The target is a KfrB domain-containing protein from Pseudomonas, and the sequence used here may cover just one domain of it.

Target sequence: MKGYLPSVLMKPERSLKICVLNGSRQIEMVIDGQWVCLEVKPEAGLPRGIYQLADAKDPTQTRESAAYSSAIVHVNDRHVWQFSDDGIVKHARSLFKGEPKVGQPYDVSYEGGRGIAVDVPQQERAKHRVHTPESGLSLGR

The site spans strands, loops and short helical stretches, mixing charged side chains with nonpolar ones. The binder is a nanobody of 115 residues, numbered sequentially along the chain rather than by an antibody convention.

Starting nanobody: QVQLVESGGGLVQAGGSLRLSCAASGFTLSDYSTYWYRQAPGKEREWVAAIILEVSSPEYADSVKGRFTISRDNAKNTVYLQMNSLKPEDTAVYYCYVYLGGEYWGQGTQVTVSA

Co-folded model of the target and the binder:
């Protein structure tokens, strides 16, 4: 029954949702009051589910400090959507210096509601220390 | 507390232009998708244009594409609809709308396009 799960509720015209299932990621839009699949892409390692982008939270509205470390769900020229503990958060695209990629985890933080510039994905920031595998031990020989 | 107030409607000849404004209060307009809808006499309310956060550029109904432009002035907390090359079929009450956990509608502004 529609209306019992927020992620399946109808949203305003031209809203997007991301449906991840069966190894694919479907980008759907409301067109004339109906969800229409616009694109089918690889799931990019995202967990199975339905992700309503219209329900995303904006960390700048609370004036609180916050930190996010999960994968990117969606990107456009204005915003970056990322998983959070209780749903999806949206960030200004301008916080990101590079090209954020769906499926990649990023560390994004806010101090007093103000976002801190994000340069590289989580893997790149850790690369210098962590992927020395025993790596870590000067495996460069 | 959330309010949307439209203005700028009026009577205009076919081929003419009007600019509608929607002043928002009680929330920051740029944090939400914002919409223009219209309702002609005897017809259902229909979507016209929107600034959608999830989408890179503004979106338009096919009937107005290329003639209407939606824009926003964040400093004035106001969204606009620039309507060019107006046709009698554009005659309607135009409504500003926002979705912020629920639906919020302005009171509407009348646009009348004479032949």

All structures here are models, and each effect on binding comes from a computed assessment of the interface rather than an experiment. Every round mutates the template, the best design so far, and is compared with it. Mutations always refer to the nanobody.

## Round 1: Glu54Gly/Tyr97Gly

Glu54 in CDR2 lies against the target's Leu16, Leu53 and Trp81, and hydrogen-bonds to the Ala54 backbone and, through its own backbone, to Asn76. Tyr97 in CDR3 rests on target Pro12. Replacing both with glycine is computed to be strongly unfavorable, and no reliable pose emerges. Lost packing and a looser backbone are plausible causes, though the two mutations cannot be separated.

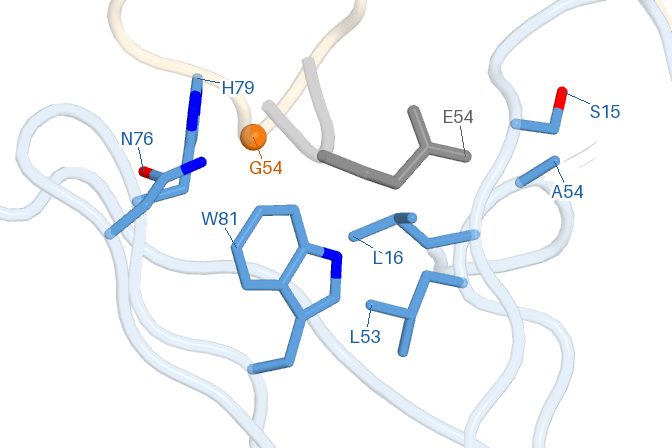
Glu54Gly laid onto the template's pose near target Leu16, Leu53 and Trp81, with the old side chain gray, the new one orange and target residues blue. Throughout, dashed lines are the polar contacts of just the one model drawn; the text counts only contacts that most of the models share.

## Round 2: Tyr32Leu/Glu54Gln

Tyr32 in CDR1 hydrogen-bonds to target Gln61, while Glu54 sits against the target's Leu16, Leu53 and Trp81. The variant scores below the template, and its placement is uncertain. Leucine lacks the hydroxyl, and glutamine keeps glutamate's shape without its charge; either loss could matter.

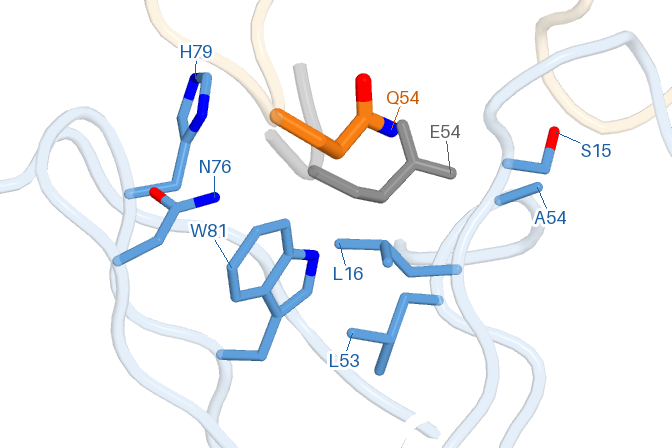
Glu54Gln with target Leu16, Leu53, Ala54 and Trp81.

## Round 3: Tyr99Val

Tyr99 in CDR3 lies against target Lys11 and Pro12 and hydrogen-bonds to the lysine. With valine, the modelled interaction gets much weaker, and the model settles on no convincing complex. A short, branched side chain probably cannot cover the surface that the ring does, and it offers no polar group.

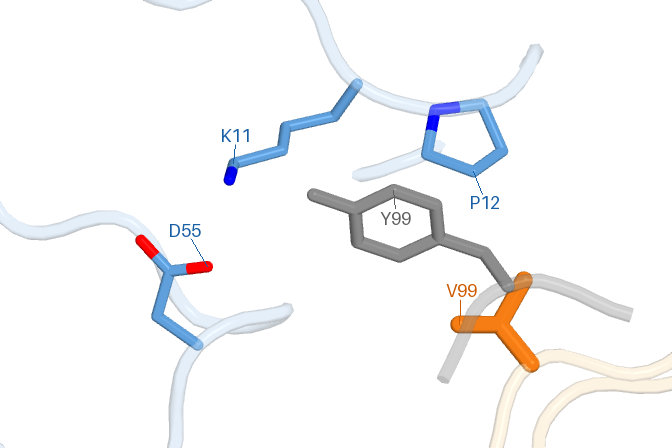
Tyr99Val with target Lys11, Pro12 and Asp55.

## Round 4: Leu53Pro

The nanobody's Leu53, in CDR2, contacts target His79 and Lys90, and its backbone hydrogen-bonds to Asn76. The predicted effect of proline is strongly negative, with no dependable pose. Proline has no amide hydrogen and restricts the backbone, so it may distort the loop as well as remove packing.

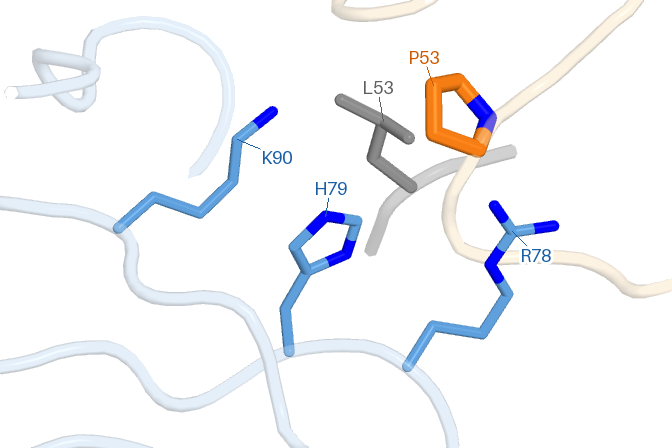
Leu53Pro with target Arg78, His79 and Lys90.

## Round 5: Asp31Tyr/Tyr99Asn

Asp31 in CDR1 hydrogen-bonds to target Gln61 and, by its backbone, to Lys90, but lies near the like charge of Asp58. Tyr99 covers target Lys11 and Pro12. The pair scores far below the template and cannot be placed confidently. Losing the ring at 99 is a likely cause, given round 3, although it is not isolated here.

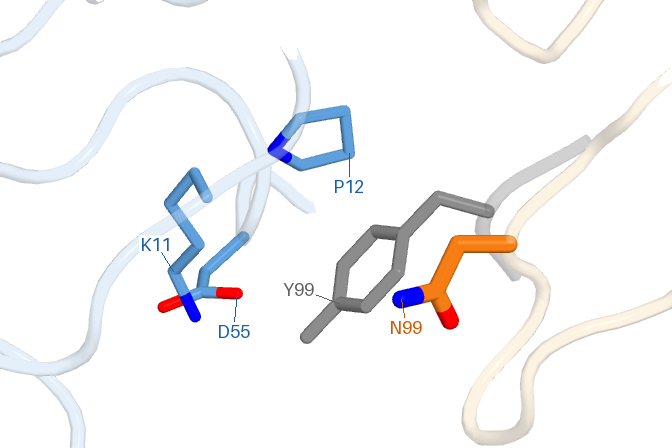
Tyr99Asn laid onto the template's pose near target Lys11, Pro12 and Asp55.

## Round 6: Asp31Tyr/Leu53Ile

Asp31 is still close to target Asp58, and the nanobody's Leu53 leans on target His79 and Lys90. This combination is computed to be favorable and becomes the template.

Tyr31 gives up the hydrogen bond to Gln61 but packs against Asp58 and Lys90, keeping its backbone bond. Ile53 retains leucine's contacts and also reaches target Trp81. Relief of charge repulsion and fuller packing may both contribute. The result also points to Tyr99Asn as the liability in round 5.

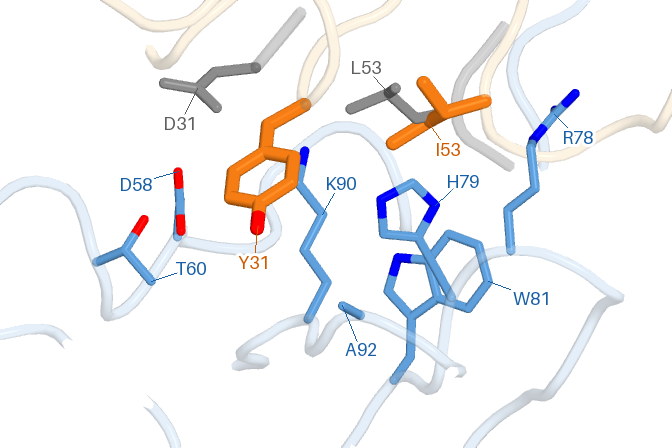
Asp31Tyr/Leu53Ile with target Asp58, His79, Trp81 and Lys90.

## Round 7: Ser56Lys

In this template, the backbone of Ser56 in CDR2 hydrogen-bonds to target Arg78. Lysine makes the modelled interaction much weaker, leaving the pose unresolved. A long, positive side chain may be hard to accommodate beside the arginine, though the nearby Asp77 makes a simple charge argument uncertain.

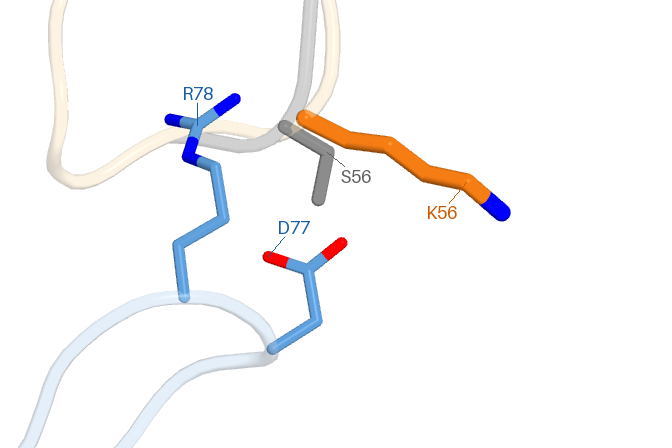
Ser56Lys laid onto the template's pose beside target Asp77 and Arg78.

## Round 8: Tyr31Thr/Tyr35Asn

Tyr31 rests on target Asp58 and Lys90. Tyr35, also in CDR1, covers target Pro12 and Glu13 and hydrogen-bonds to the Glu13 backbone. The predicted effect is strongly negative, and no trustworthy complex is obtained. Both replacements are much smaller than tyrosine and may leave gaps, but their shares of the loss are unknown.

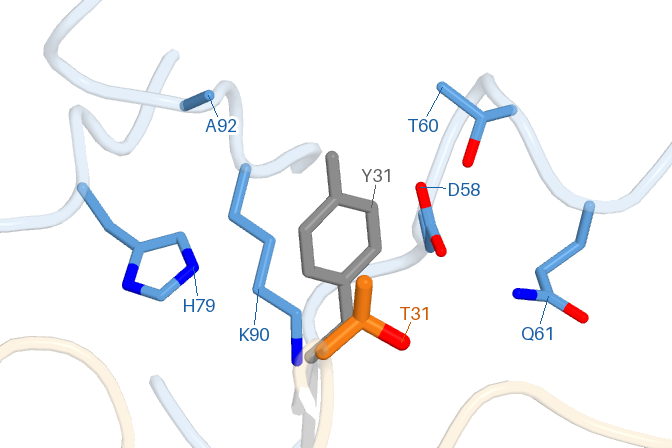
Tyr31Thr laid onto the template's pose near target Asp58, His79 and Lys90.

## Round 9: Ser56Ile/Glu59His

Ser56 has its backbone bond to target Arg78, and Glu59 in CDR2 lies along target Arg14, forming a salt bridge. The variant scores far below the template, without a credible pose. Histidine would forfeit the ion pair, while isoleucine puts nonpolar bulk beside a polar loop. Either could be responsible.

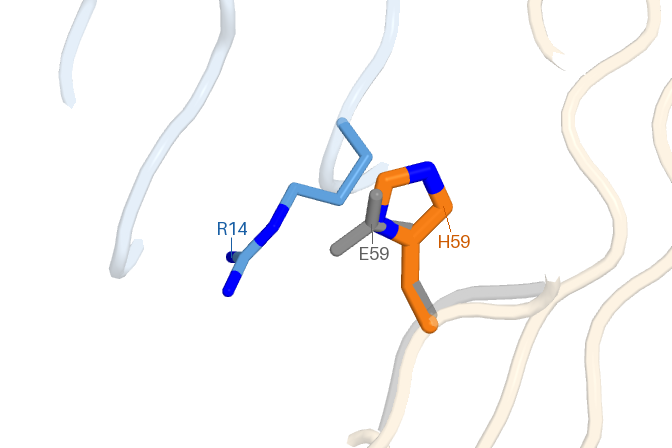
Glu59His laid onto the template's pose beside target Arg14.

## Round 10: Tyr32Glu

Tyr32 now packs against target Asp58 and Lys90. With glutamate, the modelled interaction gets stronger, and the mutation is carried forward. Glu32 forms a salt bridge with Lys90 and a hydrogen bond to target Gln61. These gains apparently outweigh its closeness to the negative Asp58.

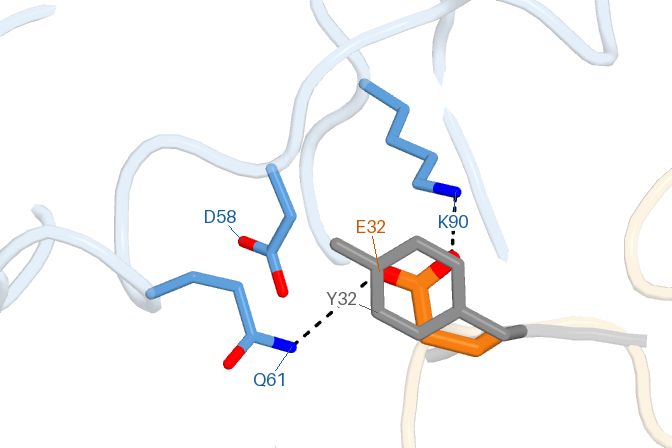
Tyr32Glu with target Asp58, Gln61 and Lys90.

## Round 11: Tyr35Trp

Tyr35 lies over target Pro12 and Glu13, bonding to the backbone of the latter. The predicted effect of tryptophan is positive, so it joins the template.

Trp35 keeps the Pro12 contact and the hydrogen bond, although it no longer packs on Glu13. No new partner explains the gain. The broader indole may simply fit the proline better while still supplying a hydrogen-bond donor.

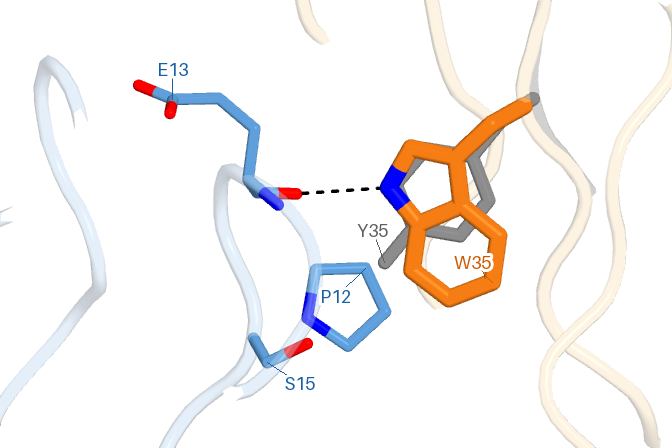
Tyr35Trp with target Pro12, Glu13 and Ser15.

## Round 12: Phe27Leu/Glu54Asp

Phe27 in CDR1 only grazes target Gln61. Glu54 packs against the target's Leu16, Leu53 and Trp81, with a backbone bond to Asn76. Together the mutations are computed to be strongly unfavorable.

Leu27 is just as marginal a contact. Asp54 gains a hydrogen bond to the Leu16 backbone but loses Trp81, and the nanobody's Tyr31 comes away from target Asp58 and His79. The shorter acid may shift the binder's seating, though an effect of Leu27 on CDR1 cannot be excluded.

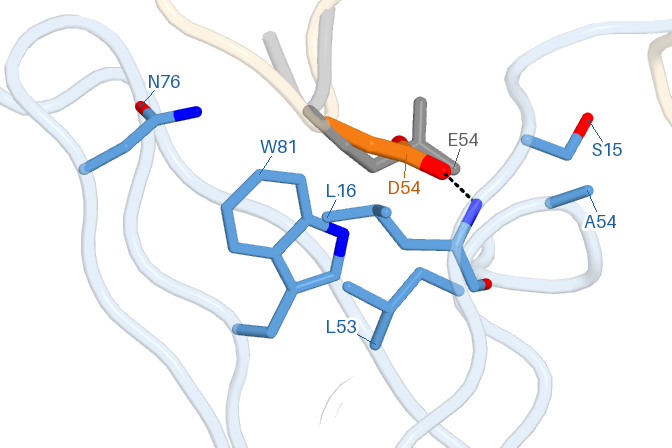
Glu54Asp with target Leu16, Leu53, Asn76 and Trp81.

## Round 13: Tyr99Trp

Tyr99 here contacts target Lys11, Pro12 and Ala54, and hydrogen-bonds to Lys11 and Asp55. The predicted effect of tryptophan is about neutral, and tyrosine stays.

Trp99 preserves the packing and the Asp55 bond but loses the bond to Lys11, while the nanobody's Glu54 gains one to the target's Leu16 backbone. Set beside valine and asparagine, this suggests that a large aromatic ring is the main requirement.

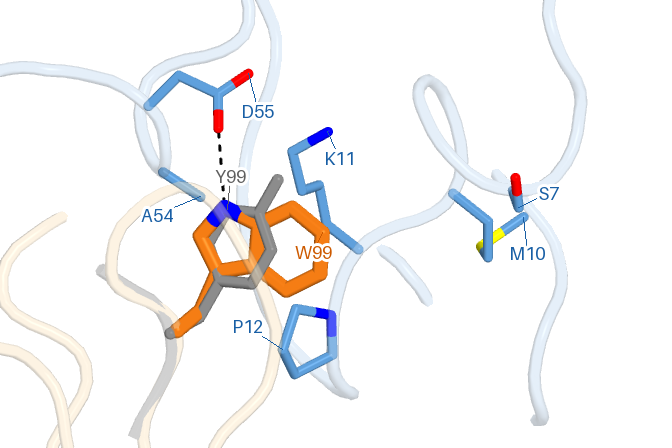
Tyr99Trp with target Lys11, Pro12, Ala54 and Asp55.

## Round 14: Phe27His/Tyr31Gln

Phe27 skims target Gln61, and Tyr31 now contacts target Asp58, His79 and Ala92, with its backbone bonded to Lys90. The variant scores above the template and replaces it.

His27 packs against Gln61. Gln31 keeps Asp58, Ala92 and the backbone bond, and now hydrogen-bonds to His79, while the nanobody's Glu32 loses its bond to Gln61. Polar, largely uncharged side chains seem to suit this edge of the site, but neither mutation can be credited alone.

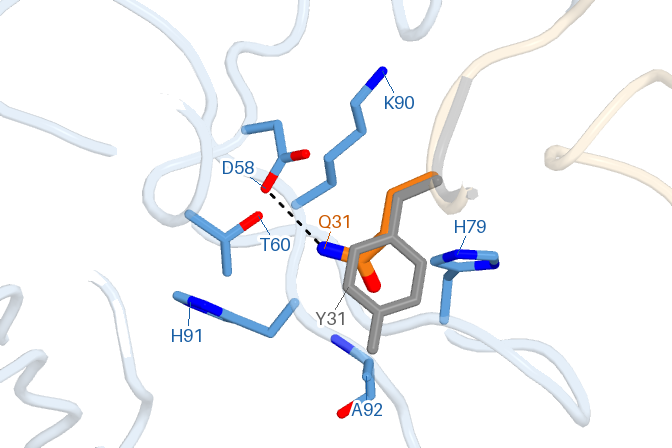
Tyr31Gln with target Asp58, His79, Lys90 and Ala92.

## Round 15: Val55Thr

Val55 in CDR2 touches target Leu16. Threonine leaves the modelled interaction essentially unchanged, and valine is retained. Thr55 makes the same contact, presumably because the two side chains share a small, branched shape.

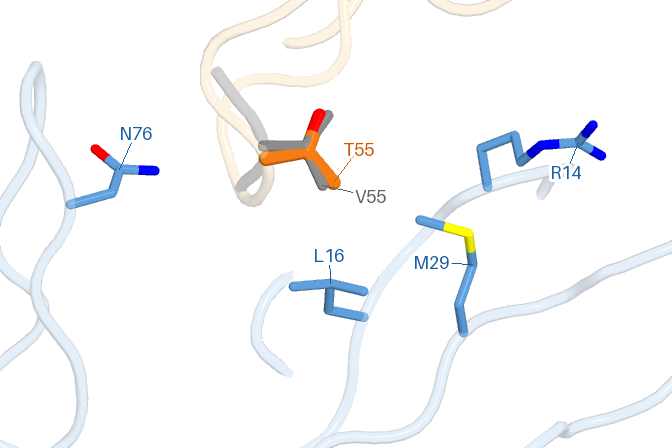
Val55Thr with target Arg14, Leu16, Met29 and Asn76.

## Round 16: Glu103Tyr

Glu103 in CDR3 makes only glancing contact with target Ser7. Tyrosine is computed to be unfavorable and is not kept. Tyr103 packs on target Gly3 and hydrogen-bonds to the Met10 backbone, so the contacts do not explain the decline.

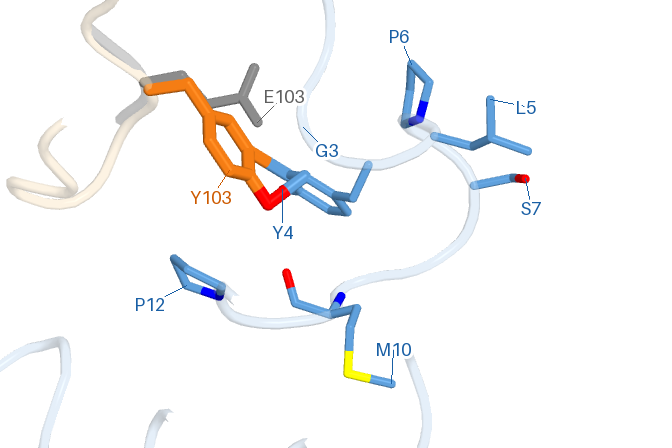
Glu103Tyr with target Gly3, Ser7 and Met10.

## Round 17: Ser56Asp

Ser56 now only brushes target Asp77 and Arg78. With aspartate the design scores about level with the template, which stands.

Asp56 packs against target Asn76 and Asp77, hydrogen-bonds to the Asp77 backbone and uses its own backbone to bond to Arg78. It also sets a negative charge beside Asp77, which may cancel those gains.

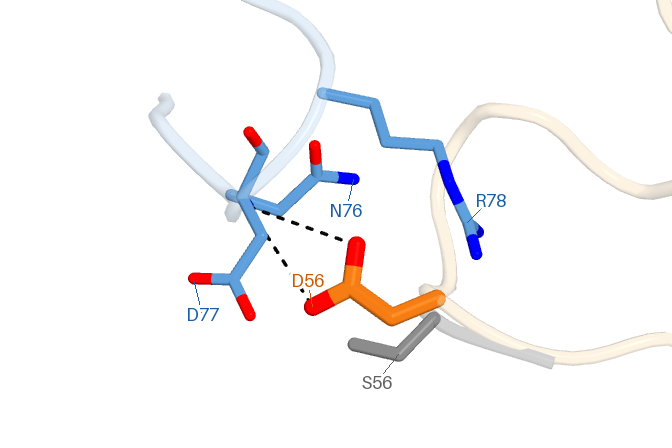
Ser56Asp with target Asn76, Asp77 and Arg78.

## Round 18: Glu32Tyr

Glu32 forms a salt bridge with target Lys90 while lying near Asp58. On restoring the original tyrosine, the modelled interaction gets much weaker, so glutamate remains.

Tyr32 merely packs on target Gln61. The ion pair is gone, as are the hydrogen bonds from the nanobody's Thr28 to target Gln61 and from Glu54 to the target's Ala54 backbone. As in round 10, pairing with Lys90 appears valuable, and it may help seat neighboring contacts.

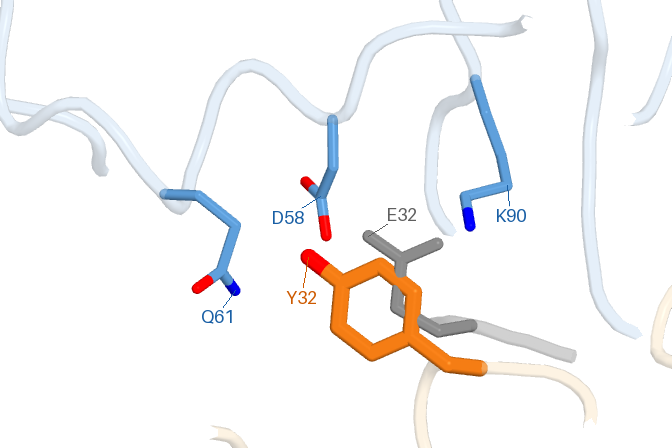
Glu32Tyr with target Asp58, Gln61 and Lys90.

## What the target asks of a binder

The best design is that of round 14, carrying Phe27His/Asp31Gln/Tyr32Glu/Tyr35Trp/Leu53Ile relative to the start. It scores far above the starting nanobody, and its interface is predicted with confidence.

Final nanobody: QVQLVESGGGLVQAGGSLRLSCAASGHTLSQESTWWYRQAPGKEREWVAAIIIEVSSPEYADSVKGRFTISRDNAKNTVYLQMNSLKPEDTAVYYCYVYLGGEYWGQGTQVTVSA

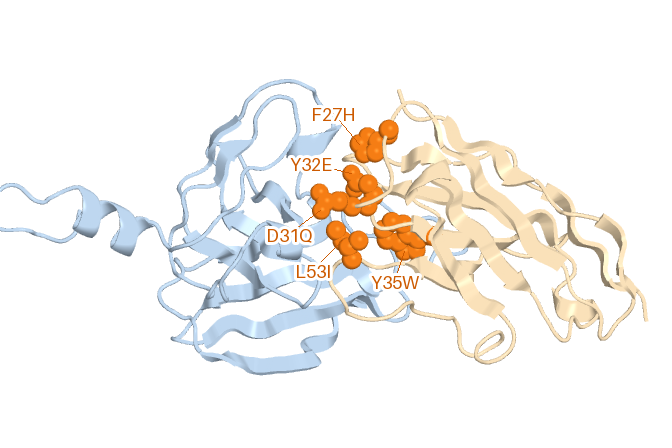
The final complex, with the target pale blue, the nanobody pale orange and side chains that differ from the start as orange spheres.

The predictions favor aromatic cover for the target's Lys11 to Glu13 loop: tryptophan at binder position 35 and tyrosine or tryptophan at 99, with Tyr97 also resting on Pro12. They favor glutamate at 32, facing target Lys90, and retain Glu59 opposite target Arg14, which the binder's Trp47 and Ile52 also contact.

In CDR2, the favored arrangement sets Ile53 against target His79 and Trp81, and Glu54 against the target's Leu16, Leu53 and Trp81, with both backbones bonded to Asn76. Every variant altering Glu54 fares worse in the models, though each carries a second mutation. Position 55 accepts valine or threonine, and 56 a small polar residue. Near target Asp58 and Gln61, the predictions favor Gln31 and His27 as a pair.

The models argue against proline at 53, lysine at 56, small side chains at 99 and tyrosine at 32 or 103. Extra contacts alone do not ensure a predicted gain; the favored designs match charge and shape while preserving the backbone hydrogen bonds.